Researcher: The target is dihydroneopterin aldolase from Euryhalocaulis: MAQVSIQIQALKIVASIGVWARERTTPQPIEIDITAWLNAAPQHDKLEETASYDDIAKAAQMVADRRHHDLIETLAVDICKEVVAMGAVESAEVRVTKIPQTVNAEALTATAKL

The starting binder is a nanobody, numbered sequentially along its chain: QVQLVESGGGLAQAGGSLRLSCAASGRTLSSYSVAWFRQPPGKEREFVAAGRGSGDRTYYADSVKGRFTISRDNAKNTVYLQMNSLKPEDTAVYYCAARKGNSFTLAELYDYWGQGTQVTVSS

Backbone model:
């Protein structure tokens, strides 16, 4: 039987995130990748049988907006928890990417799976 | 437009049980996710439980897992919260909320709200 997933790649949002004092007052761009594995393949081609990608994006945005997150790891975990709370989702993987403040690297990424 | 009315609240003793009902009118809940939230005295509203209209999957806050059960009767257009093994910490105003689509633990994503029902658990 088919295992079905839905993925949002590179959802771009502006979030309050990071441990530096300046990051608490200056929102910064981040990217979020979300994969949600469904409990079962849709059998009746009904919207209620799946996890709406619009709803997945709303969850990610709201989690980021509700408070400051010191760690991208925490943001990734919190988004993942919301995605698995959706009625059609059995498991999820969430990746949060930001530009590092002090490390000479292109990006920092944290991944959460539930 | 969906209108939600909670009932079944009241006074219970620790260890006791109550069943809350959330009756909907205006539209059927079959395509809606319904969640219960509660607001303890002097504290922020917190998530309790949620269920999706098209599935049997339910999600519970850790503080109520194993003690509370959300269920629904689509024929009666009603969602229930069975609360067993009640604790004084369960004292709160309980709200039901609904949204079309997937469930969330975040109150801000629910479009329709009941007026709330008081649950008081004495020691």
């Amino acid at each position: 039987m088919a295992q079905v997933s839905i993925q949002i790649q590179a959802l771009k949002i502006v979030a309050s995130i990071g441990v530096w004092a300046r990051e608490r007052t200056t929102p910064q761009p981040i990217e979020i990748d979300i994969t949600a594995w469904l409990n079962a393949a849709p059998q009746h081609d009904k919207l209620e049988e799946t996890a709406s990608y619009d709803d997945i994006a709303k969850a990610a945005q709201m989690v980021a907006d509700r408070r400051h997150h010191d760690l991208i790891e925490t943001l990734a975990v919190d988004i993942c928890k919301e995605v698995v709370a959706m009625g059609a989702v059995e498991s999820a993987e969430v990746r949060v990417t930001k530009i590092p403040q002090t490390v000479n690297a292109e990006a920092l990424t944290a991944t959460a799976k539930l | 437009q969906v209108q939600l009315v909670e009932s079944g609240g009241g006074l219970a003793q620790a260890g006791g049980s109550l069943r809350l009902s959330c009756a909907a009118s205006g539209r059927t809940l079959s395509s809606y996710s319904v969640a219960w939230f509660r607001q303890p005295p002097g504290k922020e509203r917190e998530f309790v439980a949620a269920g999706r209209g098209s599935g049997d999957r339910t999600y519970y806050a850790d503080s109520v897992k194993g003690r509370f059960t959300i269920s629904r009767d689509n024929a009666k257009n009603t969602v229930y919260l069975q609360m067993n093994s009640l604790k004084p910490e369960d004292t709160a105003v309980y709200y039901c909320a609904a949204r079309k689509g997937n469930s969330f633990t975040l109150a801000e994503l629910y479009d329709y709200w009941g007026q709330g029902t008081q649950v008081t658990v004495s020691s």

Where do they meet?

Modeller: The binder's CDR3 lies against helices carrying the target's D55, A59, M62, R66, E82 and A85, and the loop beginning at M86. CDR2 reaches that loop and the region around the target's E48. Every structure and binding effect here is computed, not measured.

Researcher: What does the first trial, R57G in the binder's CDR2, do?

Modeller: It comes out about level in the prediction. Arginine rests against the target's G87, which glycine only grazes, so that contact seems to be worth little in this design. The starting sequence stays.

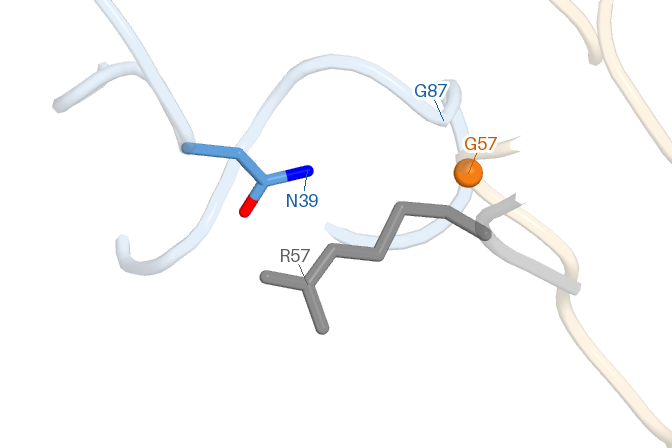
R57G near the target's N39 and G87, with the old side chain gray, the new one orange and target residues blue. In every panel, a dashed line is a polar contact in that particular model; the text follows the consensus of the predictions, so the two can differ.

Researcher: And F104Y, in CDR3?

Modeller: The modelled interaction gets much weaker. Phenylalanine sits against the target's D55, A59 and M86, while the tyrosine variant cannot be placed reliably. The added hydroxyl may lack room or a hydrogen-bond partner.

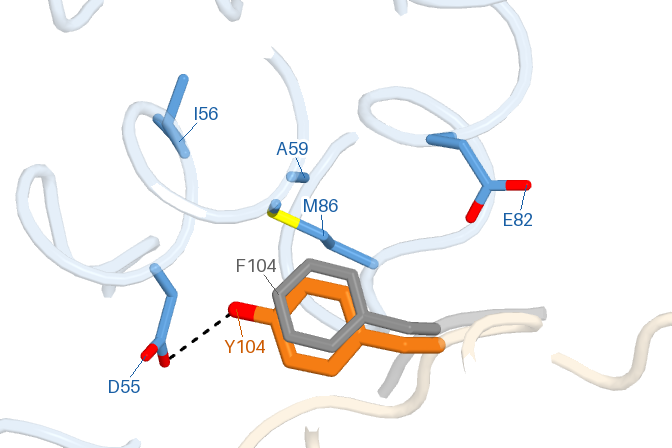
F104Y with the target's D55, I56, A59, E82 and M86.

Researcher: What about the neighbouring mutation, S103F?

Modeller: It is expected to hurt. Serine hydrogen-bonds to the backbone of the target's A85, which a phenylalanine side chain cannot do. Losing that bond is a plausible cause, though the variant's position on the target is uncertain.

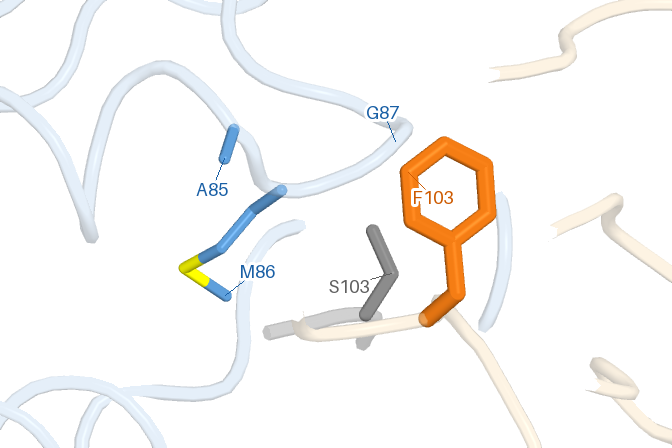
S103F beside the target's A85, M86 and G87.

Researcher: How does L106A, further along CDR3, fare?

Modeller: It underperforms in silico. Leucine lies against the target's M62, R66 and E82. No dependable arrangement emerges with alanine, which is probably too short to cover that surface.

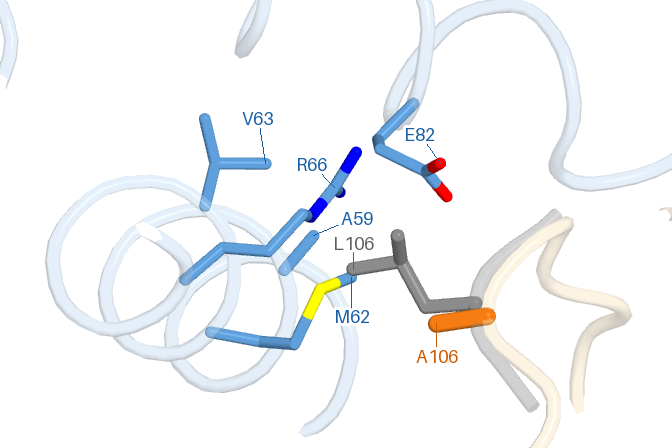
L106A with the target's A59, M62, V63, R66 and E82.

Researcher: What happens with N102R, also in CDR3?

Modeller: It comes out far behind in the prediction. Asparagine hydrogen-bonds to the backbone of the target's T50 and S52, nestles against A51, D55 and M86, and bonds to D55 through its own backbone. The variant has no trustworthy fit, and I suspect arginine is too long for such close surroundings.

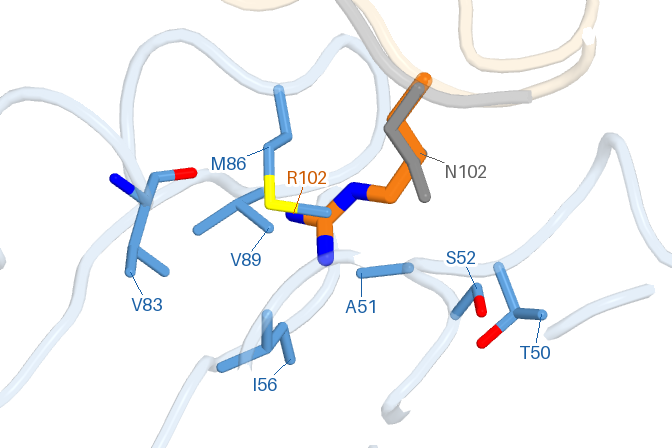
N102R laid onto the earlier design's pose, near the target's T50, A51, S52 and M86.

Researcher: And T105I, in the same loop?

Modeller: The modelled interaction gets stronger. Threonine touches the target's E82 and hydrogen-bonds to it through both side chain and backbone. Isoleucine gives up the side-chain bond, keeps the backbone one, and spreads across K81, E82 and A85. The binder's F104 also reaches E82, while L106 gains contact with the target's V63 and a backbone bond to E82.

Wider nonpolar coverage apparently outweighs the lost bond, since even lysine and glutamate offer hydrocarbon stems to rest on. This becomes the best design so far.

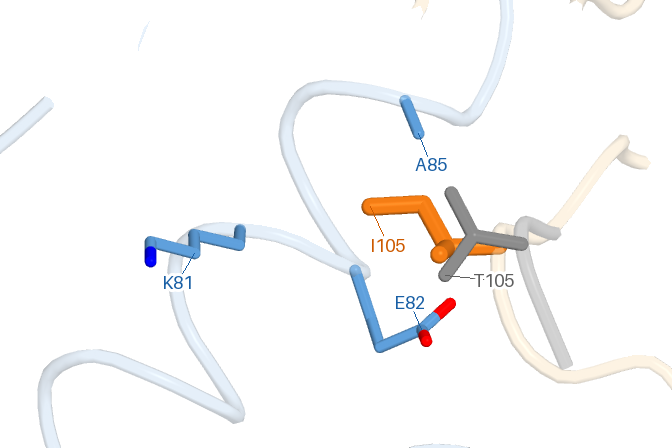
T105I with the target's K81, E82 and A85.

Researcher: With I105 in place, what does L106K do?

Modeller: It is expected to hurt badly. Leucine now touches the target's M62, V63, R66 and E82, whereas the lysine variant's placement is unclear. Lysine could in principle pair with E82, but it would also bring a positive charge near R66 and a largely nonpolar patch.

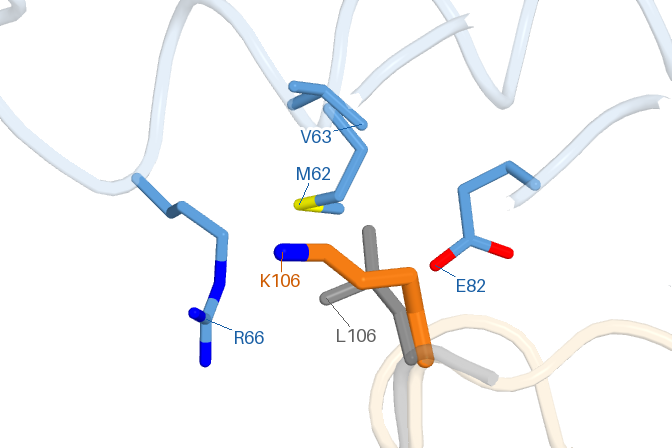
L106K laid onto the earlier design's pose, with the target's M62, V63, R66 and E82.

Researcher: What about G101K, earlier in CDR3?

Modeller: It underperforms by a wide margin in silico. Glycine only brushes the target's D55, and lysine gives no credible complex despite the nearby acid. The contacts don't explain this, though the loop may need glycine's flexibility.

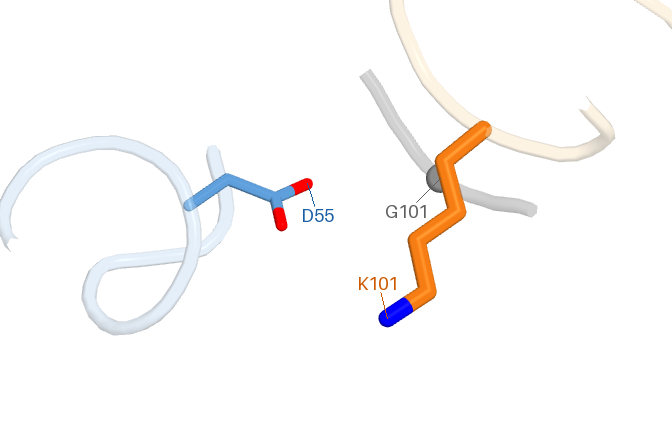
G101K beside the target's D55.

Researcher: How does R52K in CDR2 compare?

Modeller: It comes out behind in the prediction. Arginine hydrogen-bonds to the backbone of the target's L47 and T50 and leans on E48. The lysine variant's contacts are uncertain. It keeps the charge, but its single amine may not bridge backbone groups as arginine's broad tip does.

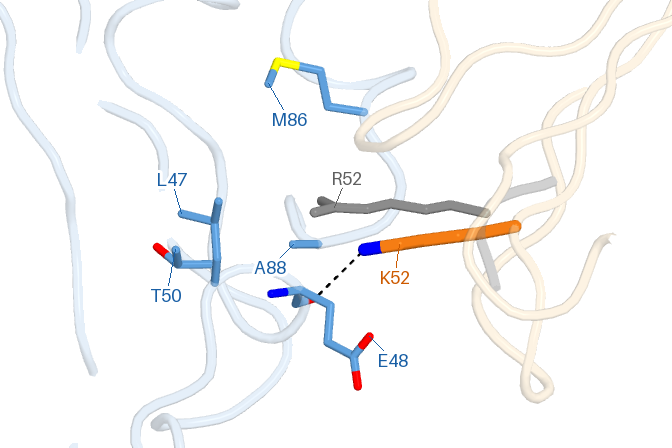
R52K with the target's L47, E48, T50, M86 and A88.

Researcher: And L106H?

Modeller: The modelled interaction weakens, and the binder cannot be located with confidence. A flat, polar histidine is probably a poorer match than leucine for the target's M62 and V63.

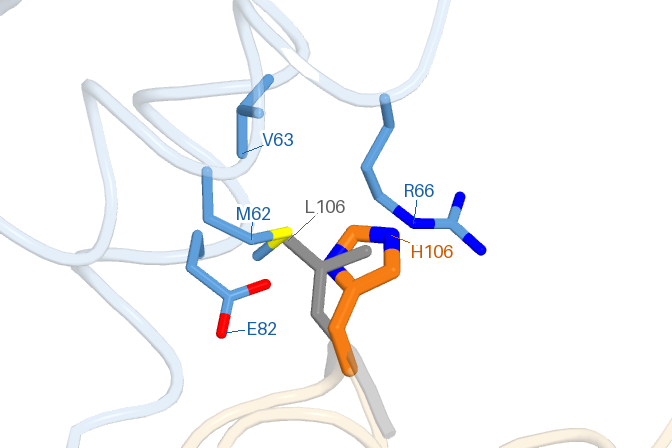
L106H among the target's M62, V63, R66 and E82.

Researcher: What does S103V do?

Modeller: It falls well behind the best design so far in the prediction, with no reliable fit. Valine lacks the hydroxyl that bonds to the target's A85 backbone, and its branching may crowd the spot.

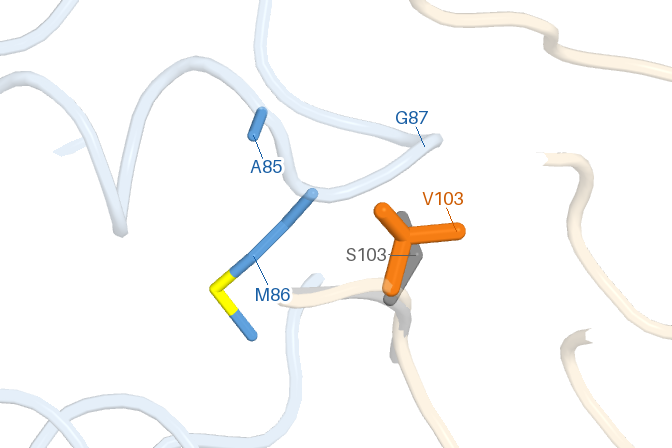
S103V near the target's A85, M86 and G87.

Researcher: How does F104Y fare in the design carrying I105?

Modeller: Again it is expected to hurt a great deal. Phenylalanine here touches the target's E82 as well as D55, A59 and M86, and tyrosine once more leaves the placement in doubt. The same result in both backgrounds suggests a site that suits an unsubstituted ring.

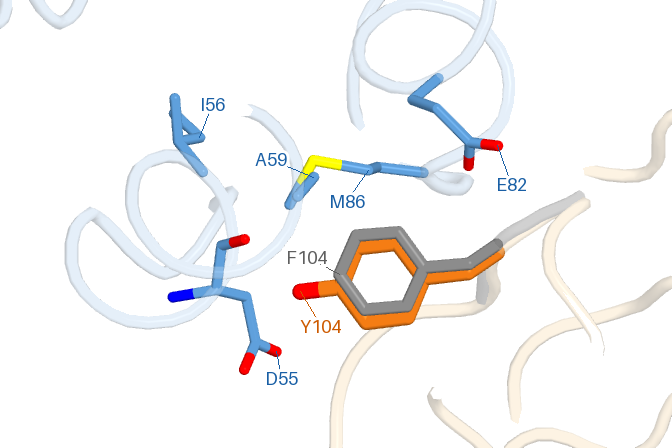
F104Y laid onto the earlier design's pose, with the target's D55, A59, E82 and M86.

Researcher: What about S103A?

Modeller: It underperforms in silico. Alanine settles against the target's M86, but the hydrogen bond to the A85 backbone is gone. Because this mutation removes only the hydroxyl, it suggests that the bond itself matters and that being small is not enough.

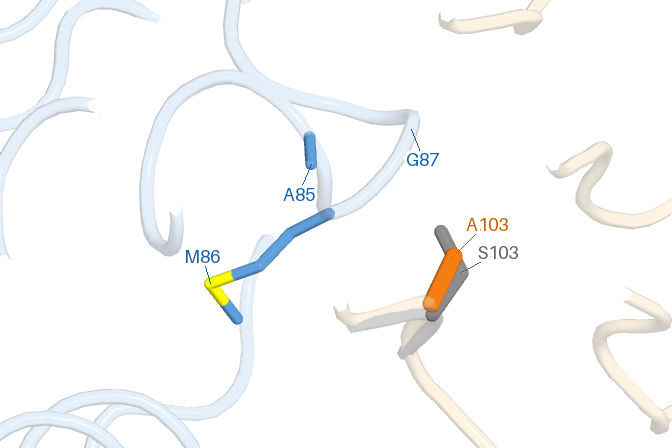
S103A with the target's A85, M86 and G87.

Researcher: And I105G?

Modeller: The modelled interaction becomes far weaker, and no firm arrangement is found. Glycine has no side chain to cover the target's K81, E82 and A85. It may also loosen the backbone that bonds to E82.

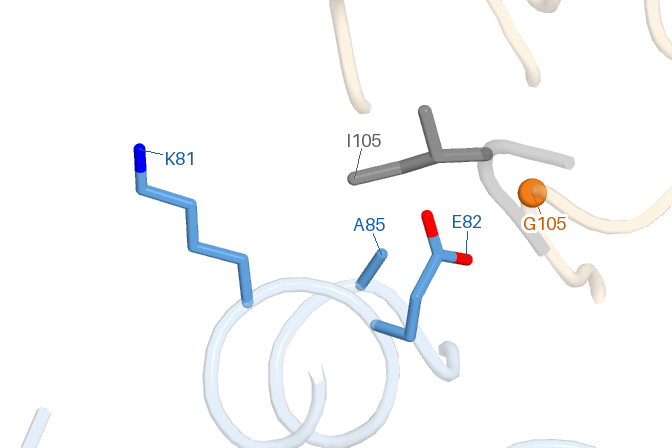
I105G beside the target's K81, E82 and A85.

Researcher: What is the result for L106F?

Modeller: It comes out a long way behind in the prediction. Phenylalanine is nonpolar like leucine, yet the variant has no convincing fit. Shape presumably matters too, and a rigid ring may sit badly among the target's M62, V63, R66 and E82.

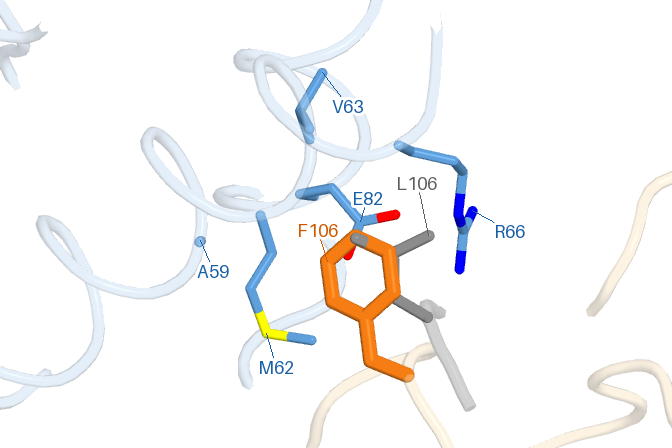
L106F with the target's A59, M62, V63, R66 and E82.

Researcher: What does D56G do, back in CDR2?

Modeller: It outperforms the best design so far in silico. Aspartate has no lasting contact with the target, and glycine only skims its N39 and G87, but other binder residues shift. R52 exchanges contact with the target's E48 for G87, and S54 now leans on E48. N102 gains a hydrogen bond to the target's D55 and loses one to the S52 backbone.

The benefit looks indirect, perhaps from a more pliable loop or from removing a negative charge near an acidic surface. G56 is carried forward alongside I105.

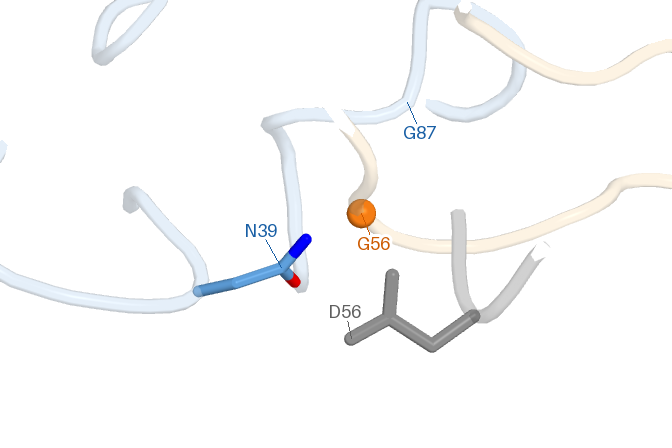
D56G near the target's N39 and G87, with the old binder laid onto the new pose.

Researcher: On that design, what about S103L?

Modeller: It is expected to hurt severely, and the binder's position becomes uncertain. Like the other replacements here, leucine cannot make serine's bond to the target's A85 backbone. Bulk may add to the cost, although size alone doesn't explain why phenylalanine's earlier setback is milder.

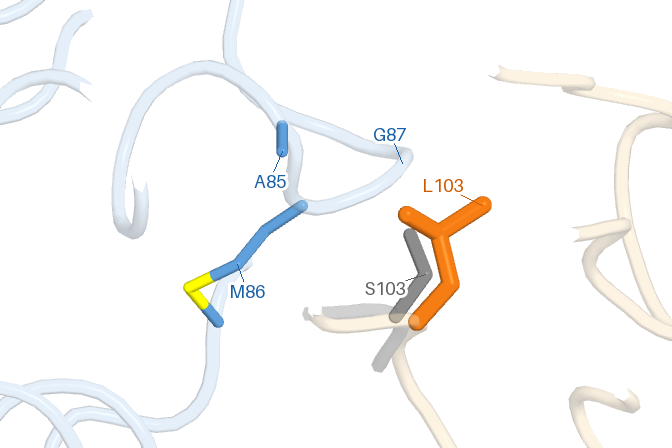
S103L beside the target's A85, M86 and G87.

Researcher: And L106W?

Modeller: The modelled interaction weakens sharply, leaving no contacts I can trust. Tryptophan is probably too large for leucine's place among the target's M62, V63, R66 and E82. Smaller, charged and aromatic replacements all trail leucine in the predictions.

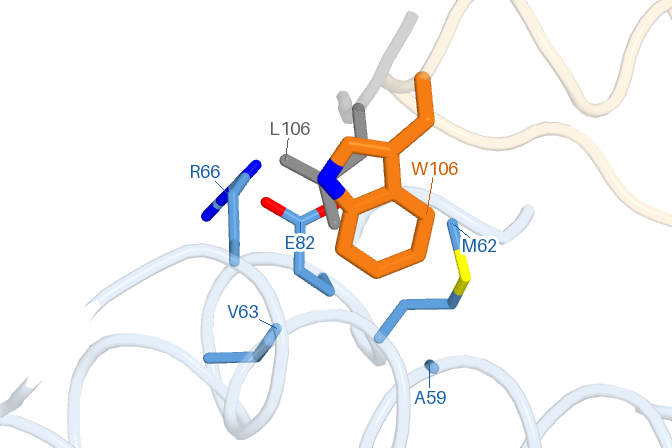
L106W with the target's A59, M62, V63, R66 and E82.

Researcher: What happens with N102D?

Modeller: It comes out far ahead in the prediction. Asparagine hydrogen-bonds to the target's D55 and touches M86. Aspartate keeps the M86 contact, bonds to D55 through its own backbone, and adds a hydrogen bond to the backbone of G87. The binder's R57 also gains bonds to the backbone of the target's V84 and V89, and L109 reaches the target's A59.

An acid near D55 might seem unpromising, but a short carboxylate is a good acceptor for a backbone NH. I infer that it anchors the binder to the G87 loop in a way arginine could not. The mutation is kept.

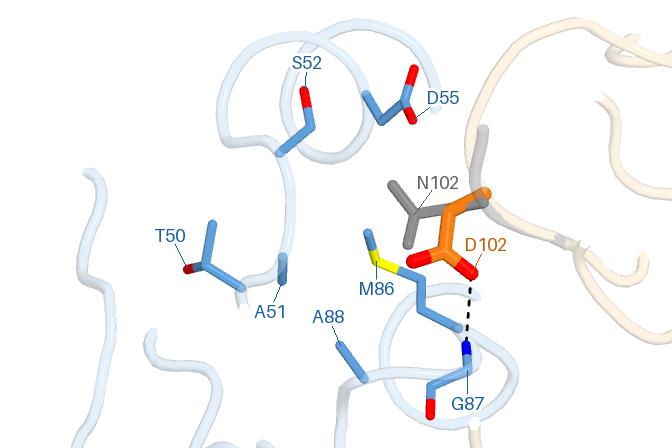
N102D with the target's T50, D55, M86, G87 and A88.

Researcher: Which design is best overall?

Modeller: The one combining D56G, N102D and T105I. Its interface is modelled with confidence, and it far outperforms the start in silico: QVQLVESGGGLAQAGGSLRLSCAASGRTLSSYSVAWFRQPPGKEREFVAAGRGSGGRTYYADSVKGRFTISRDNAKNTVYLQMNSLKPEDTAVYYCAARKGDSFILAELYDYWGQGTQVTVSS

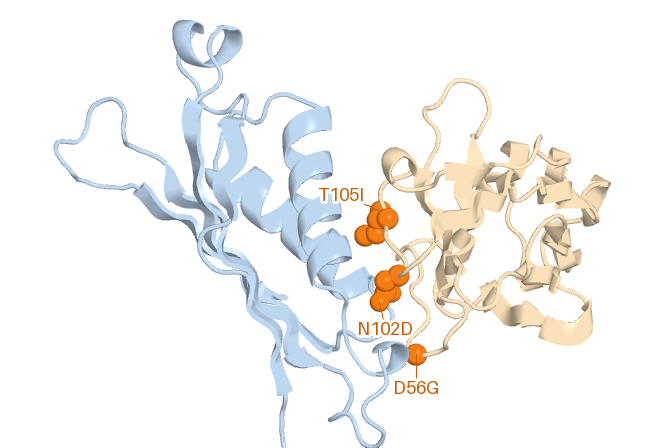
The whole final complex, with the target pale blue, the binder pale orange and side chains that differ from the start as orange spheres.

Researcher: So what does this target want from a binder?

Modeller: The predictions favor closely fitted nonpolar side chains from CDR3 against the helices. That means phenylalanine at 104 against the target's A59 and M86, isoleucine at 105 over K81 and A85, and leucine at 106 against M62 and V63. The backbone at 105 and 106 bonds to the target's E82.

They also favor polar groups that meet the target's backbone: aspartate at 102 for G87, serine at 103 for A85, and arginine at 52 for the region around E48. The binder's R57 seems dispensable at the start but ends up bonding to the target's V84, G87 and V89, so an early neutral result need not hold later. Glycine suits positions 56 and 101. The binder's R99 and E108 form salt bridges with the target's D55 and R66, though no trial tests them.

The changes predicted to be worth avoiding are tyrosine at 104, nonpolar residues at 103, glycine at 105, and smaller, charged or aromatic residues at 106. The same goes for lysine at 52 or 101 and arginine at 102: a nearby acid on the target is not enough reason to add a long, positive side chain.